# Substitutions in a minibinder against a pentapeptide repeat protein

The target was a pentapeptide repeat-containing protein from the Burkholderia cepacia complex.

Target sequence: MVLSNSNGVARMTKTTVIRRIGTNETVLSVENEIDSQSALTADIQRSRMLADAIQRAASSGVDFRSADFSNLDLRGLNLTGLDLRGADLSGSVLDSTLLTFANLADANLCGIRMVSGSLAHANLRGANLIGARISLTDMTGALFWPFDDERKSAGGKR

Starting binder sequence: DEEIDAAEEIAEEFLEENADEYEDAVENSELLQMWVIYDSEEDVLYVLLLLRDRETGRIRAARLDM

Backbone model:
Amino acid sequence: MVLSNSNGVARMTKTTVIRRIGTNETVLSVENEIDSQSALTADIQRSRMLADAIQRAASSGVDFRSADFSNLDLRGLNLTGLDLRGADLSGSVLDSTLLTFANLADANLCGIRMVSGSLAHANLRGANLIGARISLTDMTGALFWPFDDERKSAGGKR
Amino acid sequence: DEEIDAAEEIAEEFLEENADEYEDAVENSELLQMWVIYDSEEDVLYVLLLLRDRETGRIRAARLDM
């Protein structure tokens, strides 16, 4: 004899959790039901479900400070204006993602890939951008720290 | 990925063709990385250099217009 809940065996689903670095507090939790008849692998299905959940939470204004978003496929998201201070986005793919006006102060952006996205007016002070591969991405008005007056010595452009 | 590699190659060719501007921008700093960035206000592309001052270790950026 066994079973204490009515459908626990049928629900051996995998849960993906995004946590805050340091505190381990849960920021977002997604239960993945894998479609075994889909042409997509289980990993791809989980990634898409997670991205959809992140987008819904972002649209609701969830606080993503210190969230562990490392090594994720975050393409095509609208994260405009979000508070991502101290978040770990390292190794993630951000192609076509909008981070316009986002607060990325002290975020770890090491090794990200970002093509045709936006960081316009983002706060990037203290962010780690070493190894980031960024191309054709709007960075107009982004605030970089610890940049010198970025236009005073390089060409007089203001 | 072929798209981002192509952009990096274009940036490298631009810097070779504009070596004097590049050397002035770098001065005594170490080049950490470079990107091809879009300026939506002027609707132009530019090369952004991420540099580390060799004496202080401070990170700075320099913009070179294409």

All structures and binding effects described here were predicted rather than measured, and they may be mistaken.

## Candidate 1: A61L

After A61L, the binder was predicted to hold the target about as tightly as the incumbent, at this point the starting design. Binder A61, on the third strand, lay against target F147, whereas the longer leucine met F144. Exchanging one aromatic partner for another apparently brought no net benefit, and alanine was retained.

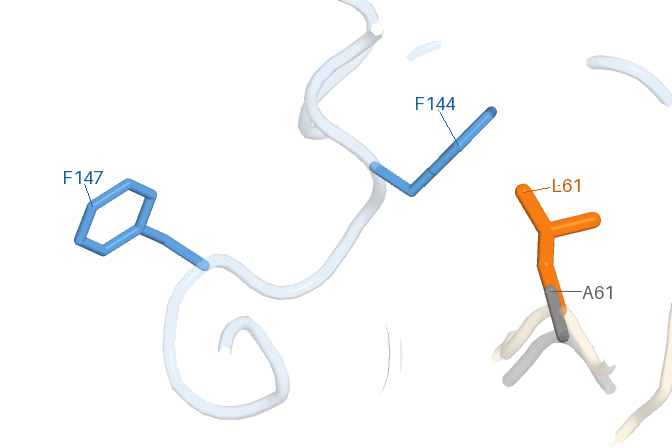
A61L near target F144 and F147, with the old side chain in gray, the new one in orange and target residues in blue. Dashes in these pictures mark polar contacts in a single prediction; the text follows the consensus of the predictions, so the two can differ.

## Candidate 2: V36W

With V36W, the binder's engagement with the target was expected to be impaired. Binder V36, on the first strand, had hydrogen-bonded to target L136 backbone to backbone, and the variant could not be placed reliably on the target. Tryptophan can make the same backbone bond, so its bulk may have disturbed the strand's position or the binder's fold. Valine stayed.

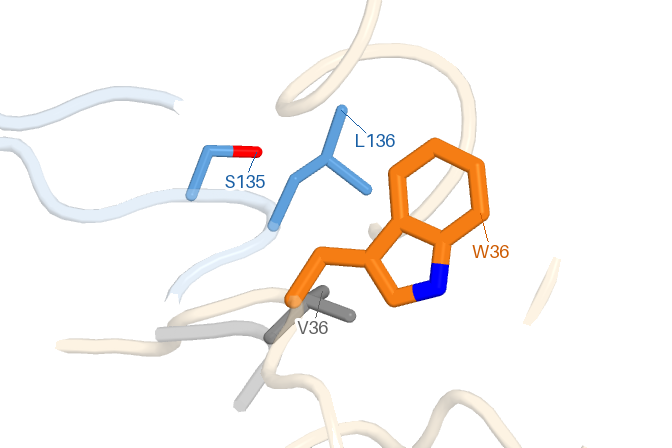
V36W beside target S135 and L136.

## Candidate 3: I37V

The I37V variant behaved in the calculations as an improved binder and became the incumbent. Both side chains at this first-strand position rested against target M139, while binder Q33 lost a hydrogen bond to the backbone of target L129. These contacts did not explain the gain. Valine keeps the β-branching that suits a strand, and being one carbon smaller it may have fitted more easily.

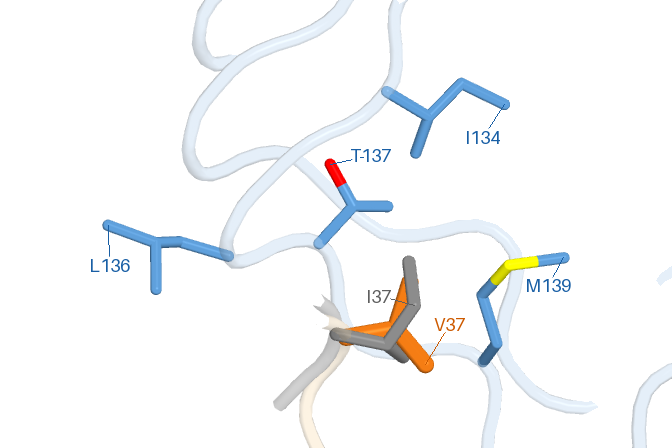
I37V among target I134, L136, T137 and M139.

## Candidate 4: A7S, E21L, D39A and R63F

Combining A7S, E21L, D39A and R63F gave a binder predicted to be far looser than the incumbent, and all were discarded. No dependable binding arrangement emerged. In the binder's helices, A7 had grazed target S135 and E21 had touched A154. Binder D39 had hydrogen-bonded to target T140, which an alanine side chain cannot do. Binder R63 had lain against target R151, despite their shared charge, and paired with the K152 backbone. The loss could not be assigned to any one substitution.

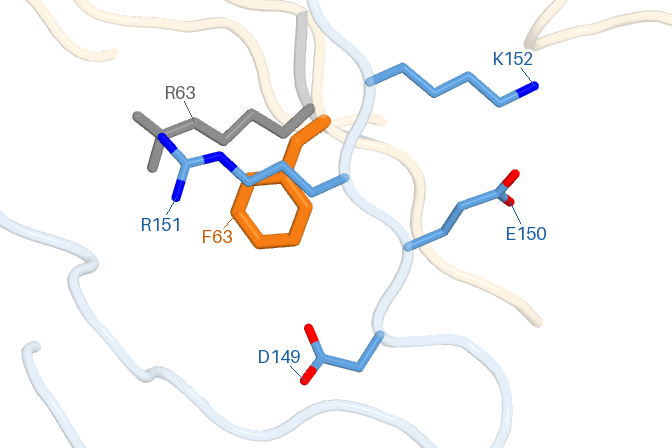
R63F laid onto the earlier design's pose, near target D149, E150, R151 and K152.

## Candidate 5: D39Y

With D39Y in place, the binder was predicted to underperform the incumbent by a wide margin, and its position on the target became uncertain. This change alone showed that the end of the first strand was sensitive. The short carboxylate of binder D39 probably suited its hydrogen bond to target T140, whereas tyrosine removed the charge and put its polar group beyond a large ring. Aspartate was kept.

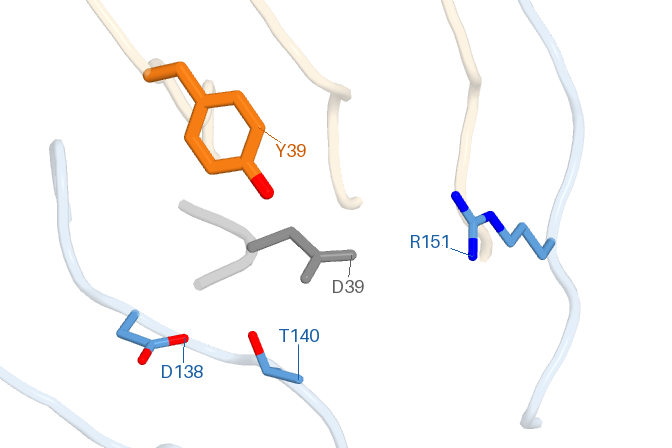
D39Y laid onto the earlier design's pose, near target D138, T140 and R151.

## Candidate 6: Q33E, D39R and L48I

Against the target, the variant carrying Q33E, D39R and L48I performed far worse than the incumbent in the prediction and was dropped. It yielded no credible complex. Binder Q33 had hydrogen-bonded to the backbone of target G131, and L48, on the second strand, had nestled against M139 and F144. Replacing binder D39 with a long, positive side chain was a plausible cause, given the earlier results there, although the other substitutions could have contributed.

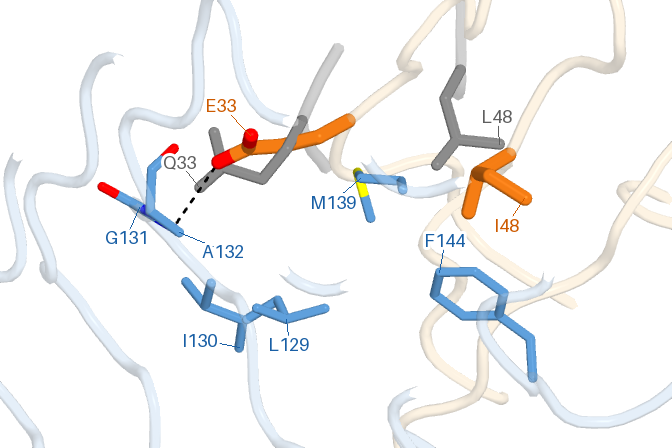
Q33E and L48I with target L129, I130, G131, A132, M139 and F144.

## Candidate 7: A7Y, Y46M, R58L and R63E

After A7Y, Y46M, R58L and R63E, the modelled binder held on far more loosely than the incumbent, and none was adopted. Binder A7 had only brushed target S135, Y46 had skimmed M139 and T140, and R58 had no regular partner. Glutamate at binder position 63 might have been expected to complement target R151, but the variant had no trustworthy placement in which to judge that pairing. The cause remained unresolved.

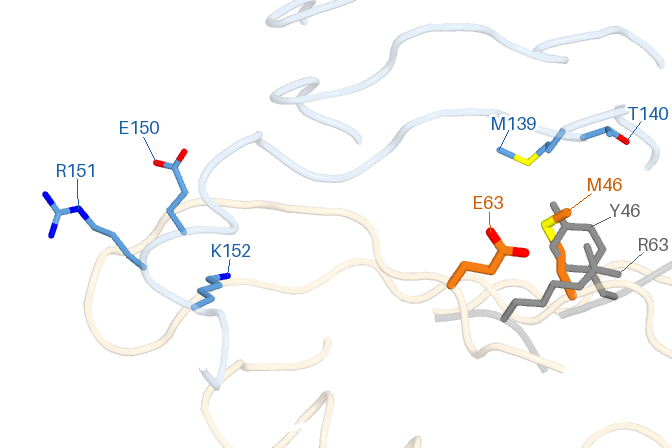
R63E and Y46M with target M139, T140, E150, R151 and K152.

## Candidate 8: E2D

With E2D, predicted engagement was preserved. Neither residue at this position in the binder's first helix made lasting contact with the target. Shortening an acidic side chain outside the interface conserved the charge and apparently mattered little, so the incumbent stood.

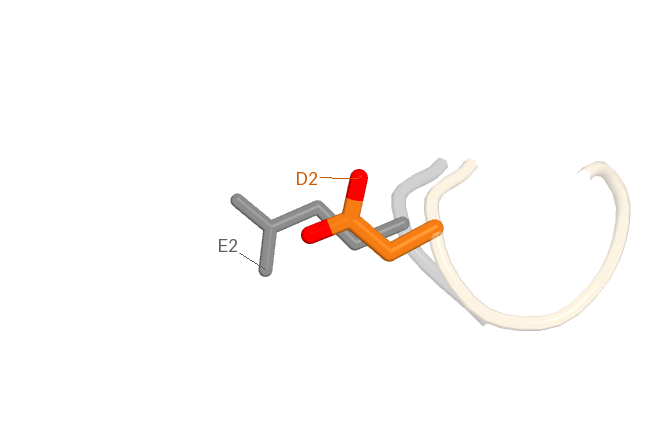
E2D, with no target residue close enough to be drawn.

## Candidate 9: I4D, D24V and W35F

The variant with I4D, D24V and W35F was modelled as a compromised binder and was set aside. Its placement was unreliable. Binder I4 had lain against target V115, R113 and R133, a patch where aspartate would offer charge but little nonpolar surface. Binder D24 had made a backbone hydrogen bond with target K152. Binder W35 had covered target L129 and I134 and hydrogen-bonded to the A132 backbone, and phenylalanine has no side-chain donor. Any of these changes could have contributed.

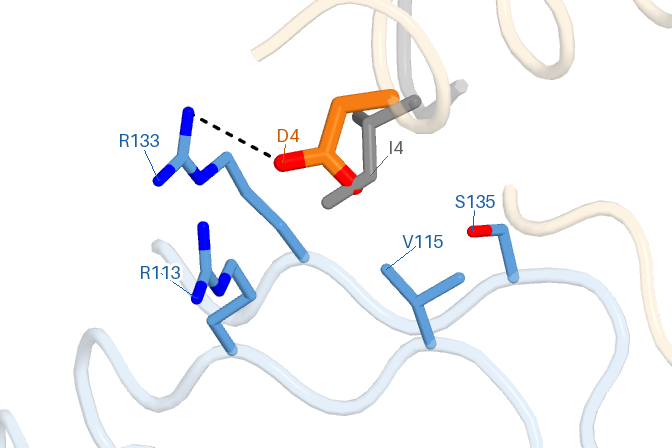
I4D among target R113, V115, R133 and S135.

## Candidate 10: A7M and I59Q

Together, A7M and I59Q gave a binder predicted to be far tighter than the incumbent, which it replaced. Methionine reached from the first helix to settle on target S135, which alanine had scarcely met. On the third strand, binder I59 had pressed against target W145, while glutamine lay lightly along A127 through I130, F144 and W145.

The binder also shifted on the target. Its R58 gained contact with target W145, its S40 lost a hydrogen bond to T140, and its L48 left F144. Fuller packing by methionine and a new seating of the third strand were both plausible explanations, but neither substitution was tested alone.

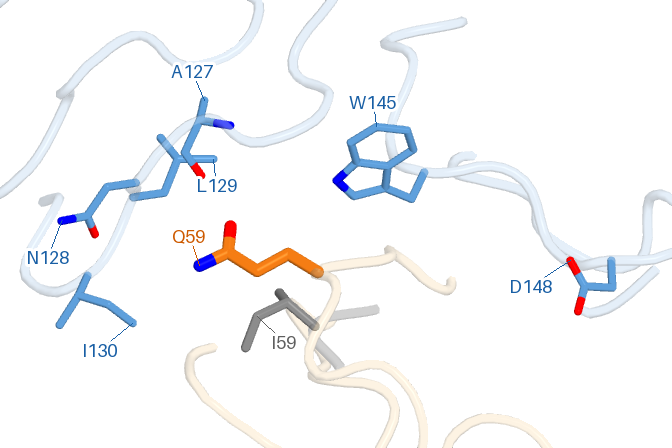
I59Q near target A127, N128, L129, I130, W145 and D148.

## Candidate 11: D1S, L15V, W35M and Y38R

With D1S, L15V, W35M and Y38R in place, the binder appeared in the model to match the incumbent, and the set was not carried forward. Binder S1 gave up the salt bridge to target R113, and position 15 remained outside the interface. Binder M35 kept contact with target I134 but lost L129 and the bond to A132. Binder R38 preserved the backbone pairing with target T137 and M139 and lay against L136 and D138. Gains elsewhere, including binder L50 meeting target L129, may have offset the losses.

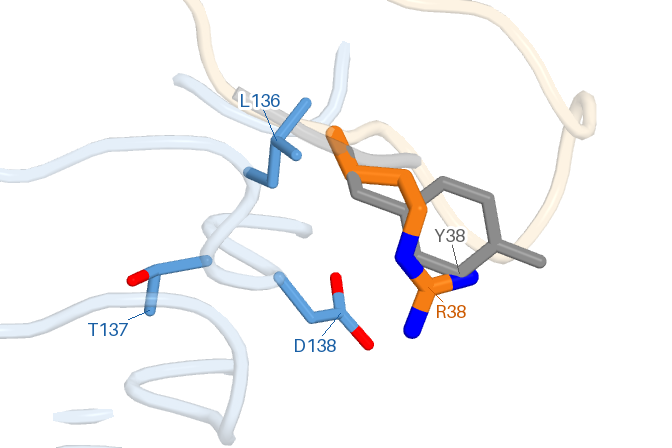
Y38R beside target L136, T137 and D138.

## Candidate 12: E21F, L50A, A62K and R63Q

Against the target, the combination of E21F, L50A, A62K and R63Q was computed to perform far worse than the incumbent and was rejected. Binder position 21 had no steady partner before or after, while K62 and Q63 only grazed target E150 and R151, respectively. The clearest local loss was at binder L50, whose contact with target F144 vanished with alanine. Binder R58 also left target W145. Thinner packing on these aromatic residues may have been responsible, though effects on the binder's fold could not be excluded.

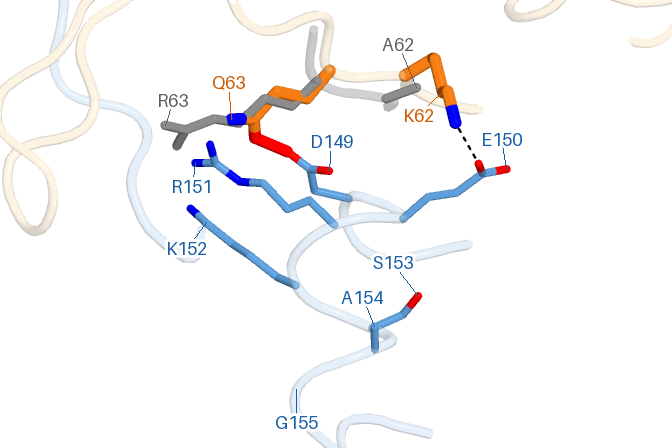
R63Q and A62K near the target segment from D149 to G155.

## Candidate 13: W35Y and Y38R

After W35Y and Y38R, the binder was expected to hold on about as tightly as the incumbent, which remained in place. Binder Y35 kept the hydrogen bond to the target A132 backbone and lay against A132 and I134, though no longer L129. Binder R38 maintained the backbone pairing and added a salt bridge to target D138. That bridge came with no overall gain, perhaps because charged groups must shed water in order to pair.

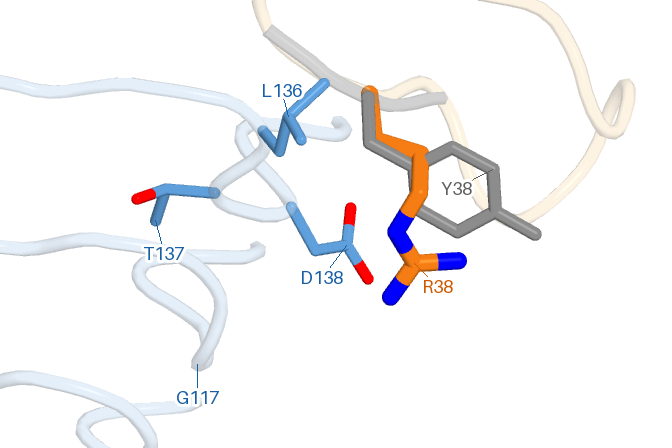
Y38R with target G117, L136, T137 and D138.

## Candidate 14: V26I, Y38R and V44K

With V26I, Y38R and V44K, engagement was predicted to be enhanced, and this variant became the incumbent. Binder positions 26, in the second helix, and 44, on the second strand, made no sustained target contact in either form. Binder R38 kept the backbone bonds to target T137 and M139 but lacked tyrosine's packing against D138. The contacts therefore left the improvement unexplained. Since Y38R had already appeared in neutral candidates, an indirect effect of the other substitutions was possible.

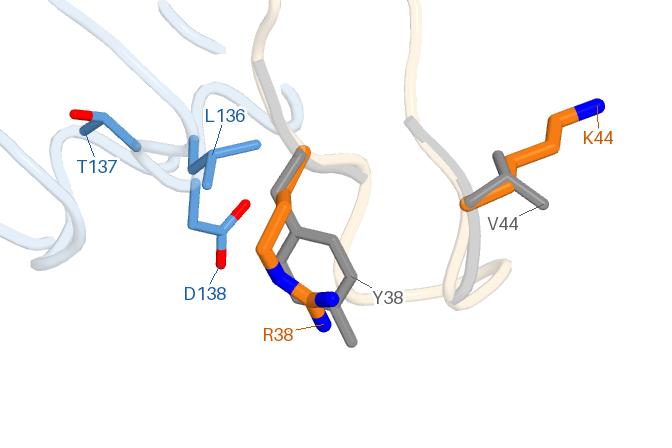
Y38R and V44K, shown with target L136, T137 and D138.

## Candidate 15: E2D, L15V, W35Y and L48M

The variant with E2D, L15V, W35Y and L48M behaved as an improved binder in the prediction, and all were carried forward. Binder positions 2 and 15 stayed clear of the target. Binder Y35 again kept the bond to the target A132 backbone and contact with I134, while M48 met M139 and F144, as leucine had. Elsewhere, binder M7 reached target L136 and Q59 hydrogen-bonded to N128, while Q33 lost its contacts with I130, G131 and A132.

Flexible methionine may have fitted the nonpolar patch better than leucine. L48M was the only substitution here not previously seen in a neutral candidate, but it was never isolated.

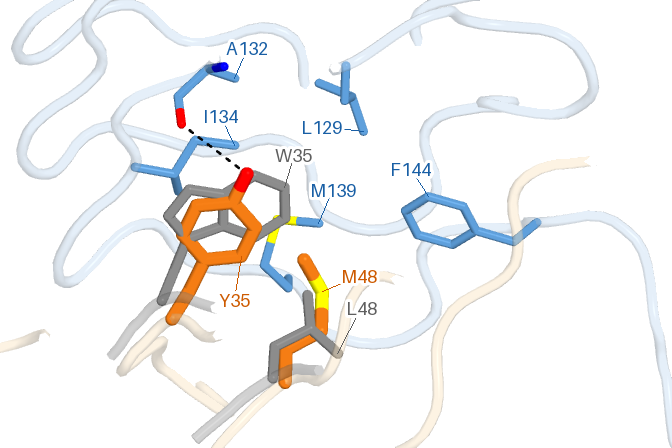
W35Y and L48M with target L129, A132, I134, M139 and F144.

## Candidate 16: R38G, E41Q and R60Y

The set R38G, E41Q and R60Y gave a binder computed to be far looser than the incumbent and was not retained. Binder G38 still paired with the backbone of target T137 and M139, but had no side chain to rest on D138, as arginine did in the incumbent. Binder Q41 only brushed target T140, where glutamate had packed, and Y60 met F147, as arginine had. Glycine's flexibility may have destabilized the pairing strand, although its share of the loss was unknown.

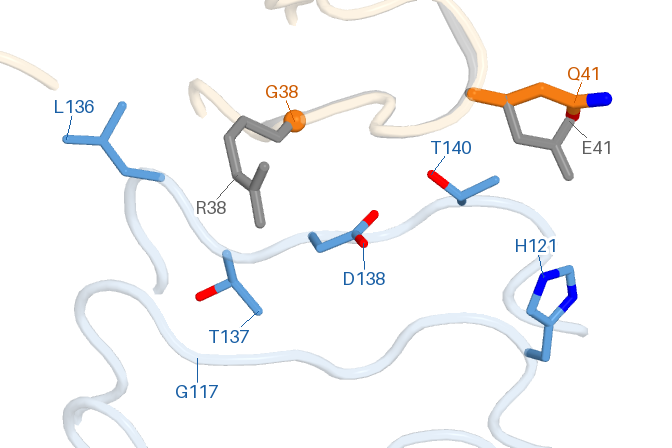
R38G and E41Q with target G117, H121, L136, T137, D138 and T140.

## Candidate 17: E27H, E55D and R58I

With E27H, E55D and R58I in place, the binder was predicted to match the incumbent, which was kept. Binder H27, in a loop, touched target F147 as glutamate had, and I58 preserved the contact with W145. The shorter D55 no longer reached target R151. Binder L51 and R60 gained contacts with target F147 and W145, respectively, while binder D53 approached the similarly charged target D148. These changes may have balanced out.

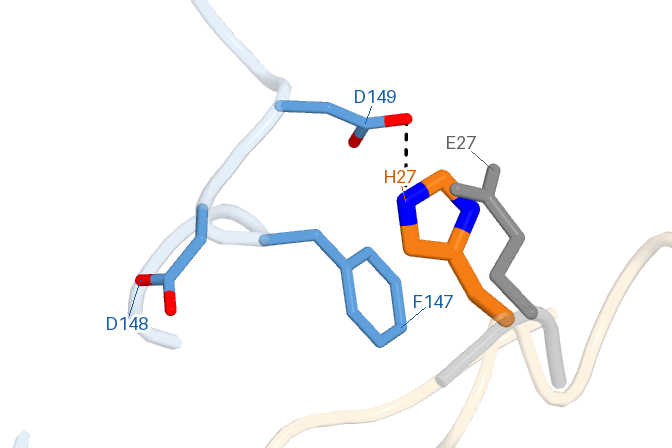
E27H near target F147, D148 and D149.

## Candidate 18: E27H

Against the target, the E27H variant performed on par with the incumbent in the model and was not adopted. Glutamate and histidine both lay against target F147, suggesting that this binder loop position needed neither a negative charge nor a ring in particular.

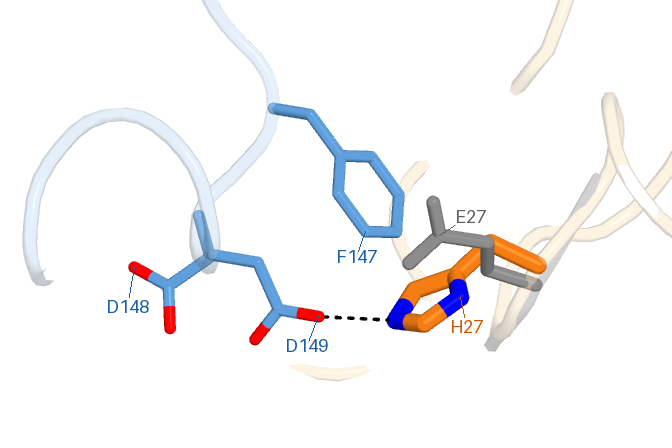
E27H alongside target F147, D148 and D149.

## The resulting design

The best design overall was candidate 15, which carried E2D, A7M, L15V, V26I, W35Y, I37V, Y38R, V44K, L48M and I59Q. It was predicted to bind far better than the starting design, with a confidently modelled interface.

Final binder sequence: DDEIDAMEEIAEEFVEENADEYEDAIENSELLQMYVVRDSEEDKLYVMLLLRDRETGRQRAARLDM

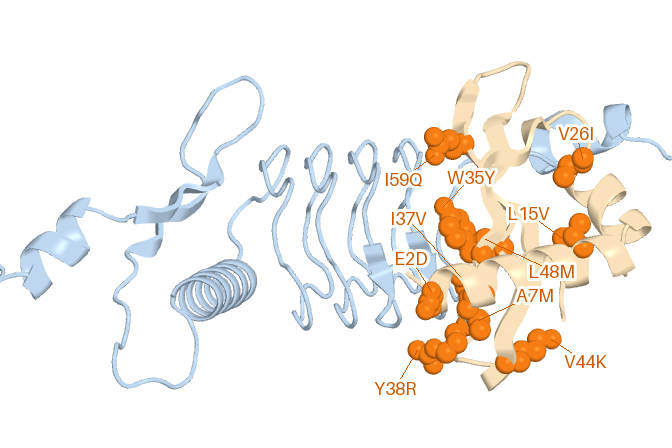
The whole final complex, with the target in pale blue, the binder in pale orange and side chains that differ from the start as orange spheres.

## What the predictions favored

The predictions favored a binder strand paired with the target backbone, through binder V36 to target L136 and binder R38 to target T137 and M139. Compact valines suited binder positions 36 and 37, while position 38 accepted tyrosine or arginine. Binder Y35 covered target I134 and hydrogen-bonded to A132. At the strand's end, binder D39 and S40 supplied short polar groups for target T140, with S40 also bonding to D138.

Beside this strand, the favored helix offered nonpolar side chains, I4 against target V115 and M7 against S135 and L136. Acidic binder residues D1, D5 and E8 paired with target R113 and R133, although D1 appeared dispensable in one combination. On the other strands, binder L45, M48 and L50 covered target L136, M139, F144 and L129. Binder Q59 offered hydrogen bonds to target N128 and L129, and D53 paired with R151. Contacts with target W145 and F147 tolerated different chemistry at binder positions 58 and 27.

The clearest things to avoid were tryptophan at binder position 36 and tyrosine at 39, and every candidate that replaced D39 was predicted to bind far worse. Aspartate at 4, glycine at 38, alanine at 50 and replacements of R63 also warranted caution, though each was seen only alongside other substitutions.